Researcher: The target is an AsnC family transcriptional regulator from Bacteroidota: MVNFPTTNNKAVQVIKPLDDIDRRILSLLQKDAEMTDKEIGDKLSRSITAIRSRIKRLKEEGYIHRYTVLLDPAKIGRGLLAYTQITLSKHSQKGLTDFQQQVVLLPEVTECYHMNGTYDFLLRIAIRDMEEYNKVLMAKLSRLKNVRTMHTFFVMSELKYETAFELS

The starting minibinder is: HEFTEEDEEDMAFALRVNQGNIDGMKDFIERVGLDNLTDEERRKALSIYAFLVRGFPEDTAEFNRLVAEYRARQ

The two are predicted to dock like this:
Amino acid sequence: MVNFPTTNNKAVQVIKPLDDIDRRILSLLQKDAEMTDKEIGDKLSRSITAIRSRIKRLKEEGYIHRYTVLLDPAKIGRGLLAYTQITLSKHSQKGLTDFQQQVVLLPEVTECYHMNGTYDFLLRIAIRDMEEYNKVLMAKLSRLKNVRTMHTFFVMSELKYETAFELS
Amino acid sequence: HEFTEEDEEDMAFALRVNQGNIDGMKDFIERVGLDNLTDEERRKALSIYAFLVRGFPEDTAEFNRLVAEYRARQ
């Protein structure tokens, strides 16, 4: 892949797109990050050295963000999932920033998104049960400043949870 | 930590949030119907609903009637 020229200067560095082998490596790793370079090479008919070199570059270029593990929430006492919609009272930059700084410190909140809809923030909360939810609500969520409304939706069933991207 | 006027306001807010959670669960059950949920979803929904209505006598009574009506249809 060639670098794209800019209209007036060369300040922009173009990241090379993924080739077919890169995409196949990433597809395998997304399903099983414990696959060795040898196992991947065997599957793709490539040498260990070629695979290792590509993975190194994919990490350096930031395509591989990080390695982590997924836990079963129920087995670790976090099996009650809830999504909370929040609207703020004041939408100044300071009001938004103050809220964001408070919410990211809550360990029970696993995701927080600033939304462009009828509410301002969407939180994903993972707790053990309703007793813990109530403790979190009373001790933490209700004390968040600048919150006008809060509506919580409890997950009845998790029909799909997929972290792997389809790469073609 | 001493119980302050701000703590009373936070508690009042939390109670209003839980009233909204009750209303949301009622709307969910009205739209879907207990009969149309899977057994696991029904158990989870009723368990959550039972907890939410604790401390709200009118909502507790309504919850109990809902469960009784469901059981009568089984």
């Amino acid at each position: 892949m060639v670098n794209f020229p800019t209209t007036n200067n060369k300040a922009v560095q173009v990241i090379k797109p993924l080739d077919d082998i890169d995409r196949r490596i990433l597809s395998l790793l997304q399903k099983d990050a414990e696959m060795t370079d040898k196992e991947i090479g065997d599957k793709l008919s490539r040498s260990i050295t070629a695979i290792r070199s590509r993975i190194k570059r994919l990490k350096e270029e930031g395509y591989i963000h990080r390695y982590t593990v997924l836990l079963d929430p129920a087995k670790i006492g976090r099996g009650l999932l809830a999504y909370t919609q929040i609207t703020l009272s004041k939408h100044s930059q300071k009001g938004l920033t103050d809220f964001q700084q408070q919410v990211v410190l809550l360990p029970e909140v696993t995701e927080c998104y600033h939304m462009n809809g009828t509410y301002d923030f969407l939180l994903r909360i993972a707790i053990r049960d309703m007793e813990e939810y109530n403790k979190v609500l009373m001790a933490k969520l209700s004390r968040l400043k600048n919150v006008r409304t809060m509506h919580t939706f409890f997950v009845m069933s998790e029909l799909k949870y997929e972290t792997a991207f389809e790469l073609s | 930590h001493e119980f302050t006027e701000e703590d009373e306001e936070d508690m009042a807010f939390a109670l209003r949030v839980n009233q909204g959670n009750i209303d949301g669960m009622k709307d969910f059950i009205e739209r879907v119907g207990l009969d149309n949920l899977t057994d696991e979803e029904r158990r989870k929904a009723l368990s959550i609903y039972a907890f939410l209505v604790r401390g709200f006598p009118e909502d507790t009574a309504e919850f109990n009637r809902l469960v009784a009506e469901y059981r009568a249809r089984q």

Modeller: Every structure and binding outcome here comes from a computational prediction rather than a measurement.

Researcher: The first round gives the binder leucine in place of both Phe13 and Ala14, aspartate in place of Asn21 and glutamine in place of Glu41. What happens?

Modeller: Predicted affinity is lower than for the starting design, which remains our reference. On helix 1, Leu13 keeps target Ser142 but loses Val147 and Met150, while Leu14 adds Ser142. Asp21 gives up a hydrogen bond to target Tyr133 and packing against Phe154. On helix 2, Gln41 only grazes target Met156 and Ser157. These losses probably outweigh the gains.

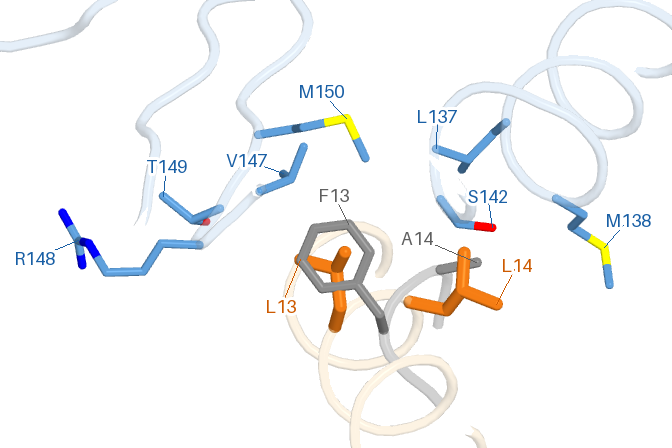
Leucine in place of binder Phe13 and Ala14, with old side chains gray, new ones orange and target residues, including Ser142, Val147 and Met150, blue. Throughout, dashed lines are the polar contacts of just the one model drawn; a bond that most other predictions lack is treated as absent in the text.

Researcher: What about glutamate in place of Asp7, aspartate in place of Glu41 and serine in place of Lys44?

Modeller: They lower predicted affinity. Position 7 loses its salt bridge to target Arg143. The shorter Asp41 and Ser44 lose hydrogen bonds to target Ser157 and the Val155 backbone, respectively, and scarcely reach Met156. Both acid swaps preserve charge, so length seems to matter for those contacts.

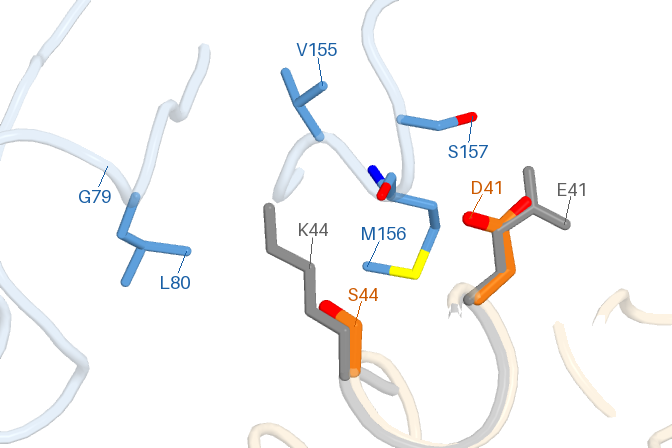
Aspartate in place of Glu41 and serine in place of Lys44, near target Val155, Met156 and Ser157.

Researcher: And leucine in place of both Glu6 and Ala45, with valine in place of Phe13?

Modeller: Predicted affinity comes out lower. Leu6 cannot keep the salt bridge to target Lys145, and Val13 loses Val147 and Met150, suggesting that this hydrophobic patch needs the ring's reach. Leu45 settles against target Met156, but binder Phe28 loses its contact there.

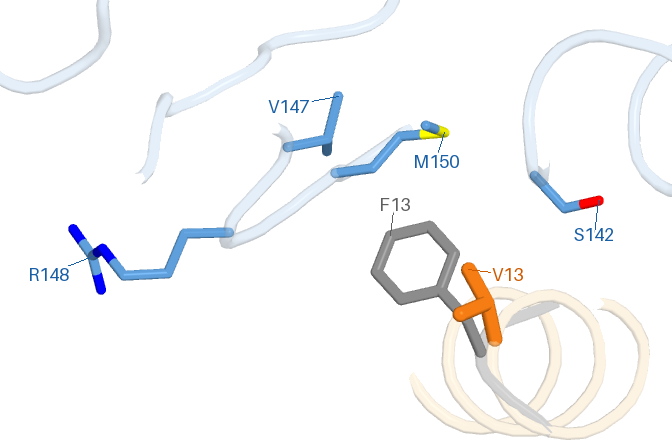
Valine in place of Phe13, with target Ser142, Val147 and Met150.

Researcher: Next come glutamine in place of Asn18, serine in place of Asn21, lysine in place of Glu41 and tyrosine in place of Phe51.

Modeller: This round has lower predicted affinity. Gln18 and Lys41 lose hydrogen bonds to target Asn134 and Ser157, respectively. Ser21 trades target Tyr133 and Phe154 for a bond to the Thr152 backbone. Tyr51, on helix 2, keeps the same partners, so the cost may lie elsewhere.

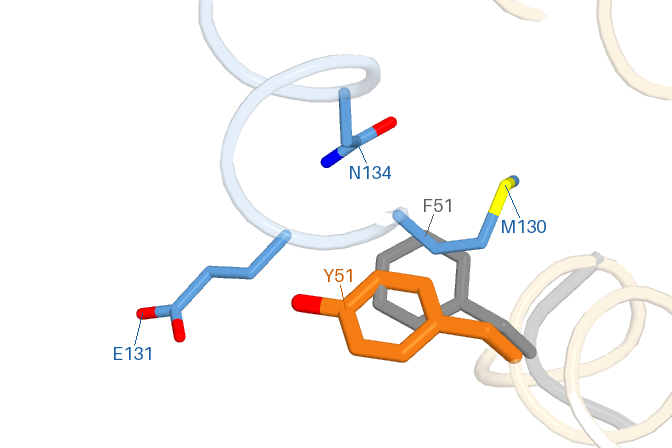
Tyrosine in place of Phe51, beside target Met130, Glu131 and Asn134.

Researcher: How about glutamine in place of both His1 and Glu41, serine in place of Asn21 and tryptophan in place of Phe51?

Modeller: Again, predicted affinity is lower. Position 1, in a loop, has no lasting target contact either way. Ser21 makes the same trade as before, and Gln41 loses the bond to target Ser157. The bulkier Trp51 holds target Met130 and Glu131 but loses Asn134.

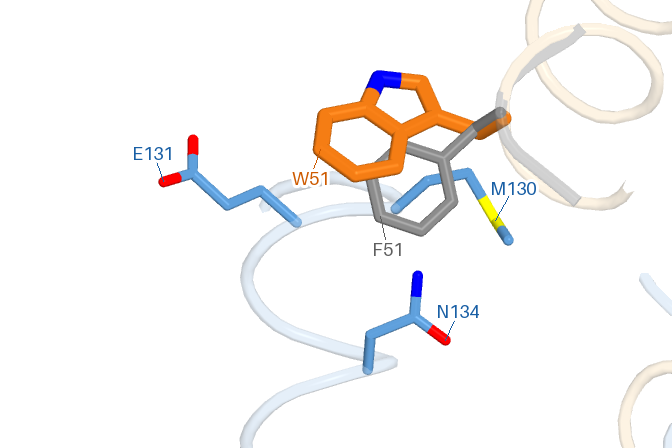
Tryptophan in place of Phe51, beside target Met130, Glu131 and Asn134.

Researcher: What follows from arginine in place of Glu6, isoleucine in place of Lys44 and valine in place of Ala45?

Modeller: Lower predicted affinity. Arg6 exchanges the salt bridge with target Lys145 for a hydrogen bond to the Arg143 backbone. Val45 meets target Met156, but Ile44 largely withdraws from it and has no amine to bond with the Val155 backbone. Binder Glu41 also lets go of target Ser157.

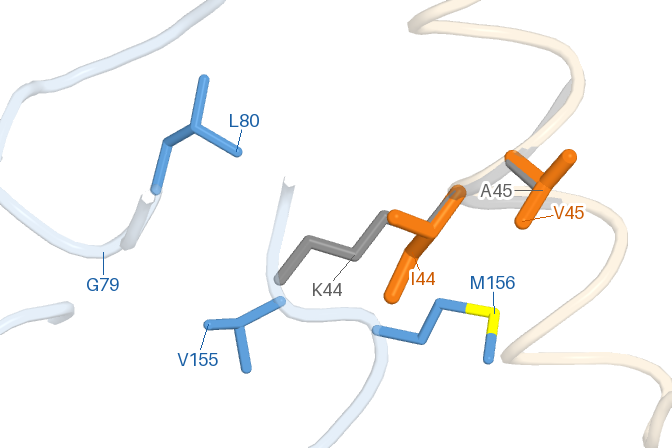
Isoleucine in place of Lys44 and valine in place of Ala45, near target Val155 and Met156.

Researcher: Consider histidine in place of Asp10, methionine in place of Asn18, glutamate in place of Gly20 and isoleucine in place of Phe51.

Modeller: Predicted affinity is higher, and all four mutations enter the reference. His10 replaces a salt bridge to target Arg143 with a hydrogen bond to the Ser142 backbone. Met18 gives up a hydrogen bond to lie across target Asn134, Leu137 and Met138, a largely hydrophobic patch that plausibly suits it. Glu20 bonds to target His151, where glycine offered nothing. Ile51 loses target Asn134, while binder Ile48 gains target Leu80. No single mutation can take the credit.

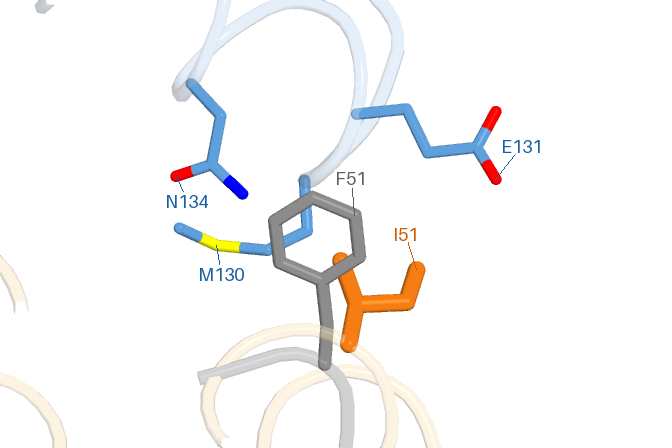
Isoleucine in place of Phe51, beside target Met130, Glu131 and Asn134.

Researcher: From there, what about aspartate in place of Met18, methionine in place of Leu37 and tyrosine in place of Ile48?

Modeller: The result is lower predicted affinity. Asp18 sheds methionine's packing and puts a charge near target Leu137, a likely penalty. Loop position 37 stays off the interface. Tyr48 adds target Met156, while binder Lys44 loses its backbone bond to target Val155.

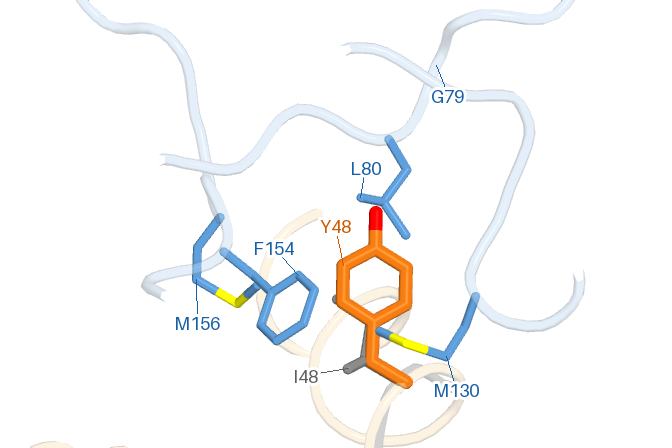
Tyrosine in place of Ile48, among target Leu80, Met130, Phe154 and Met156.

Researcher: And isoleucine in place of Lys44, phenylalanine in place of Ile51 and valine in place of Arg54?

Modeller: Predicted affinity is far lower. Phe51 retains target Met130 and Glu131, but helix 2 loses two polar links: Lys44 to the target's Val155 backbone, and Arg54's salt bridge to Glu131. Hydrocarbon side chains can replace neither, which may explain the drop.

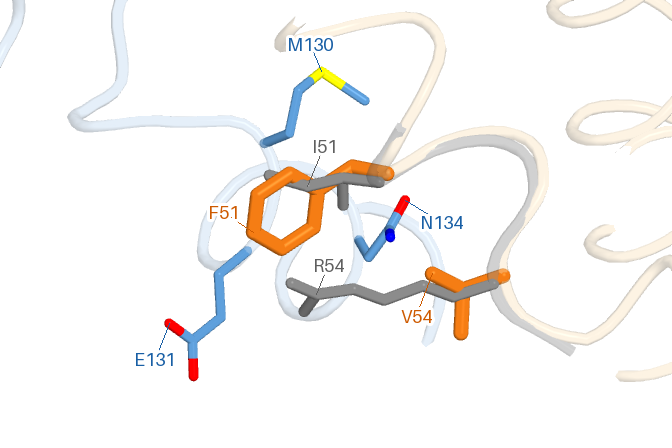
Phenylalanine in place of Ile51 and valine in place of Arg54, near target Met130 and Glu131.

Researcher: Now asparagine in place of Asp7, aspartate in place of Ala45 and valine in place of Leu52.

Modeller: That gives much lower predicted affinity. Neutral Asn7 loses the salt bridge to target Arg143. Asp45 presses a charge against hydrophobic target Met156, probably at a cost, while Val52 still meets Met130. Binder Asn21 also slips off target Phe154.

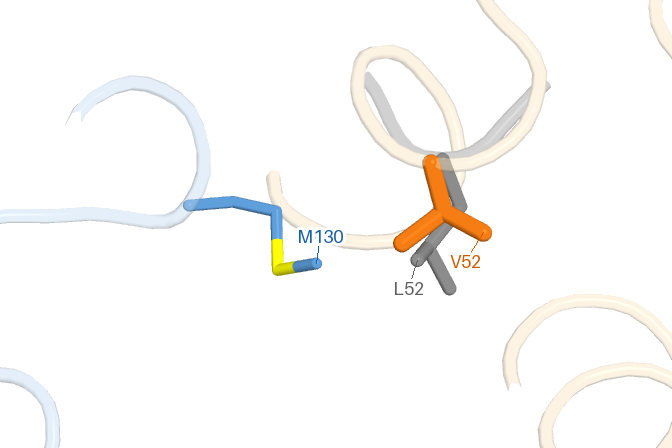
Valine in place of Leu52, beside target Met130.

Researcher: What of glycine in place of Ala14, glutamine in place of both Glu20 and Glu41, and leucine in place of Ala45?

Modeller: Predicted affinity is lower than the reference's. Gly14 lacks the methyl group that rested on target Leu137 and Met138, and may loosen the helix. Gln20 bonds to the target's Met150 backbone instead of His151, and Gln41 loses the Ser157 bond. Leu45 again gains target Met156 as binder Phe28 loses it.

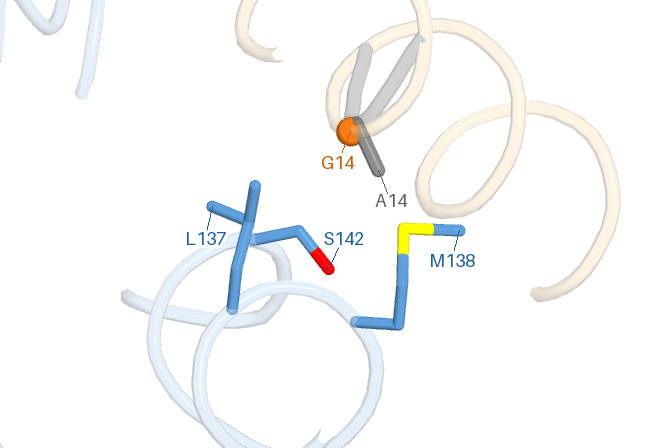
Glycine in place of Ala14, with target Leu137, Met138 and Ser142.

Researcher: Suppose we have arginine in place of Glu41, serine in place of Ala45 and leucine in place of Ile51.

Modeller: Then predicted affinity is far lower. Arg41 reverses the charge and touches target Ser157 without the hydrogen bond or the Met156 contact. Ser45 changes little. Leu51 loses target Glu131, and binder Ile48 loses target Leu80. The contacts don't fully explain so large a drop.

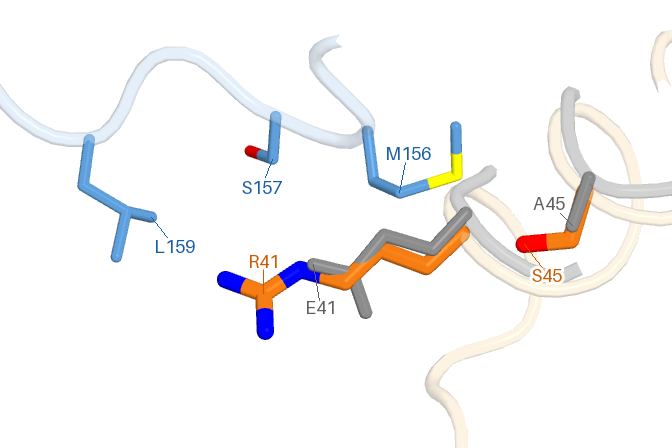
Arginine in place of Glu41 and serine in place of Ala45, near target Met156 and Ser157.

Researcher: How does the binder fare with tyrosine in place of both Phe28 and Ile48, and methionine in place of Leu52?

Modeller: Its predicted affinity is higher, making this the reference. Tyr28 stays on target Met156. Tyr48 spans target Leu80, Met130, Phe154 and now Met156, while flexible Met52 adds Phe154 to Met130. Wider hydrophobic coverage seems to outweigh the loss of binder Lys44's hydrogen bond. Tyr48 made the same contacts in round eight, which points toward Asp18 as the problem there.

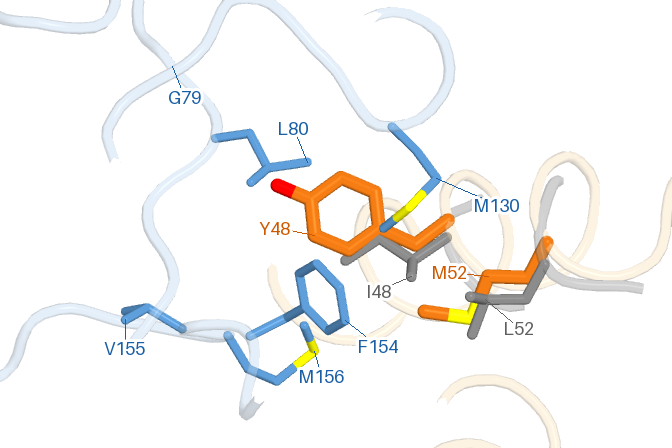
Tyrosine in place of Ile48 and methionine in place of Leu52, among target Leu80, Met130, Phe154 and Met156.

Researcher: Then asparagine in place of Glu6, lysine in place of Glu20, phenylalanine in place of Tyr28 and leucine in place of Met52?

Modeller: Together they lower predicted affinity. Lys20 loses the bond to target His151, and Leu52 no longer reaches Phe154; either could matter. Position 6 has no stable contact before or after, and position 28 keeps target Met156.

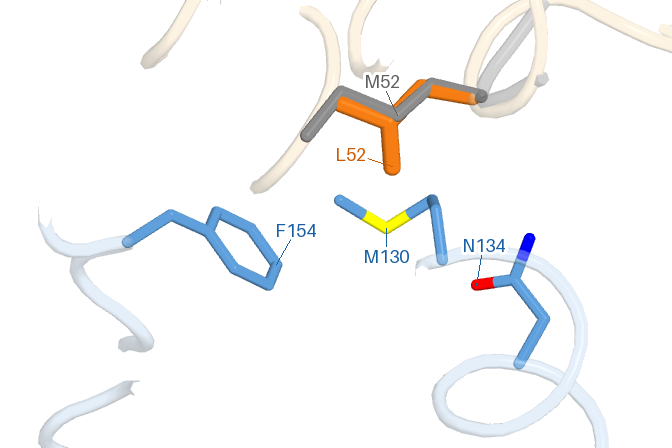
Leucine in place of Met52, with target Met130, Asn134 and Phe154.

Researcher: And tyrosine in place of both Met11 and Asp59, with valine in place of Ile51?

Modeller: Predicted affinity is higher, and all three are kept. Tyr11, on helix 1, preserves the contact with target Met138, and Val51 retains Met130 and Glu131. On helix 2, Tyr59 rests against target Asn134 and Met138, where aspartate had no steady partner. That added surface is a plausible cause, though it isn't isolated.

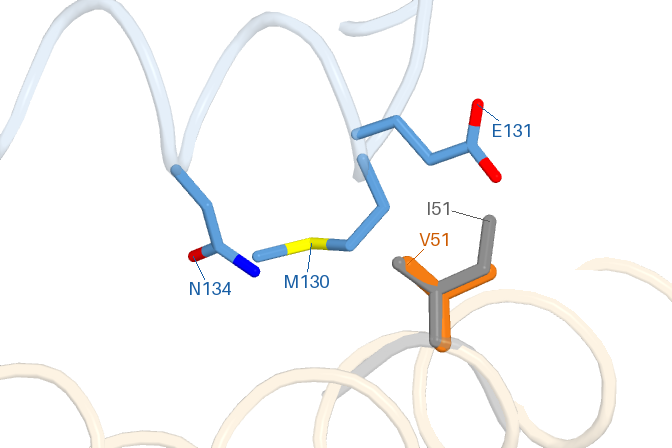
Valine in place of Ile51, beside target Met130, Glu131 and Asn134.

Researcher: Which design is best overall?

Modeller: This last reference, with a confidently modelled interface and far higher predicted affinity than the start: HEFTEEDEEHYAFALRVMQENIDGMKDYIERVGLDNLTDEERRKALSYYAVMVRGFPEYTAEFNRLVAEYRARQ

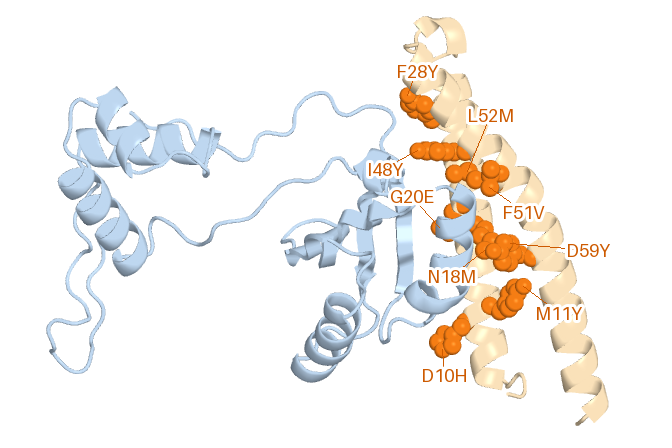
The final complex, with the target pale blue, the binder pale orange and side chains that differ from the start as orange spheres.

Researcher: So what does this target want from a binder?

Modeller: The predictions favor broad hydrophobic coverage, though mutations always came in groups, so individual preferences are inferences. On binder helix 1, that means a ring at 13 for target Val147 and Met150, and Tyr11, Ala14, Val17 and Met18 over the target's Leu137 and Met138 patch. On helix 2, it means an aromatic at 48 and methionine at 52 for target Met130 and Phe154, a compact branched residue at 51, and tyrosine at 59 for target Asn134 and Met138.

They also favor well-matched polar links: binder Asp7 to target Arg143, Glu20 to His151, Glu41 to Ser157 and Arg54 to Glu131. Every round replacing Glu41 has lower predicted affinity. The predictions argue against breaking those links, shrinking binder positions 13 or 14, or placing aspartate at 18 or 45 against the target's hydrophobic surface.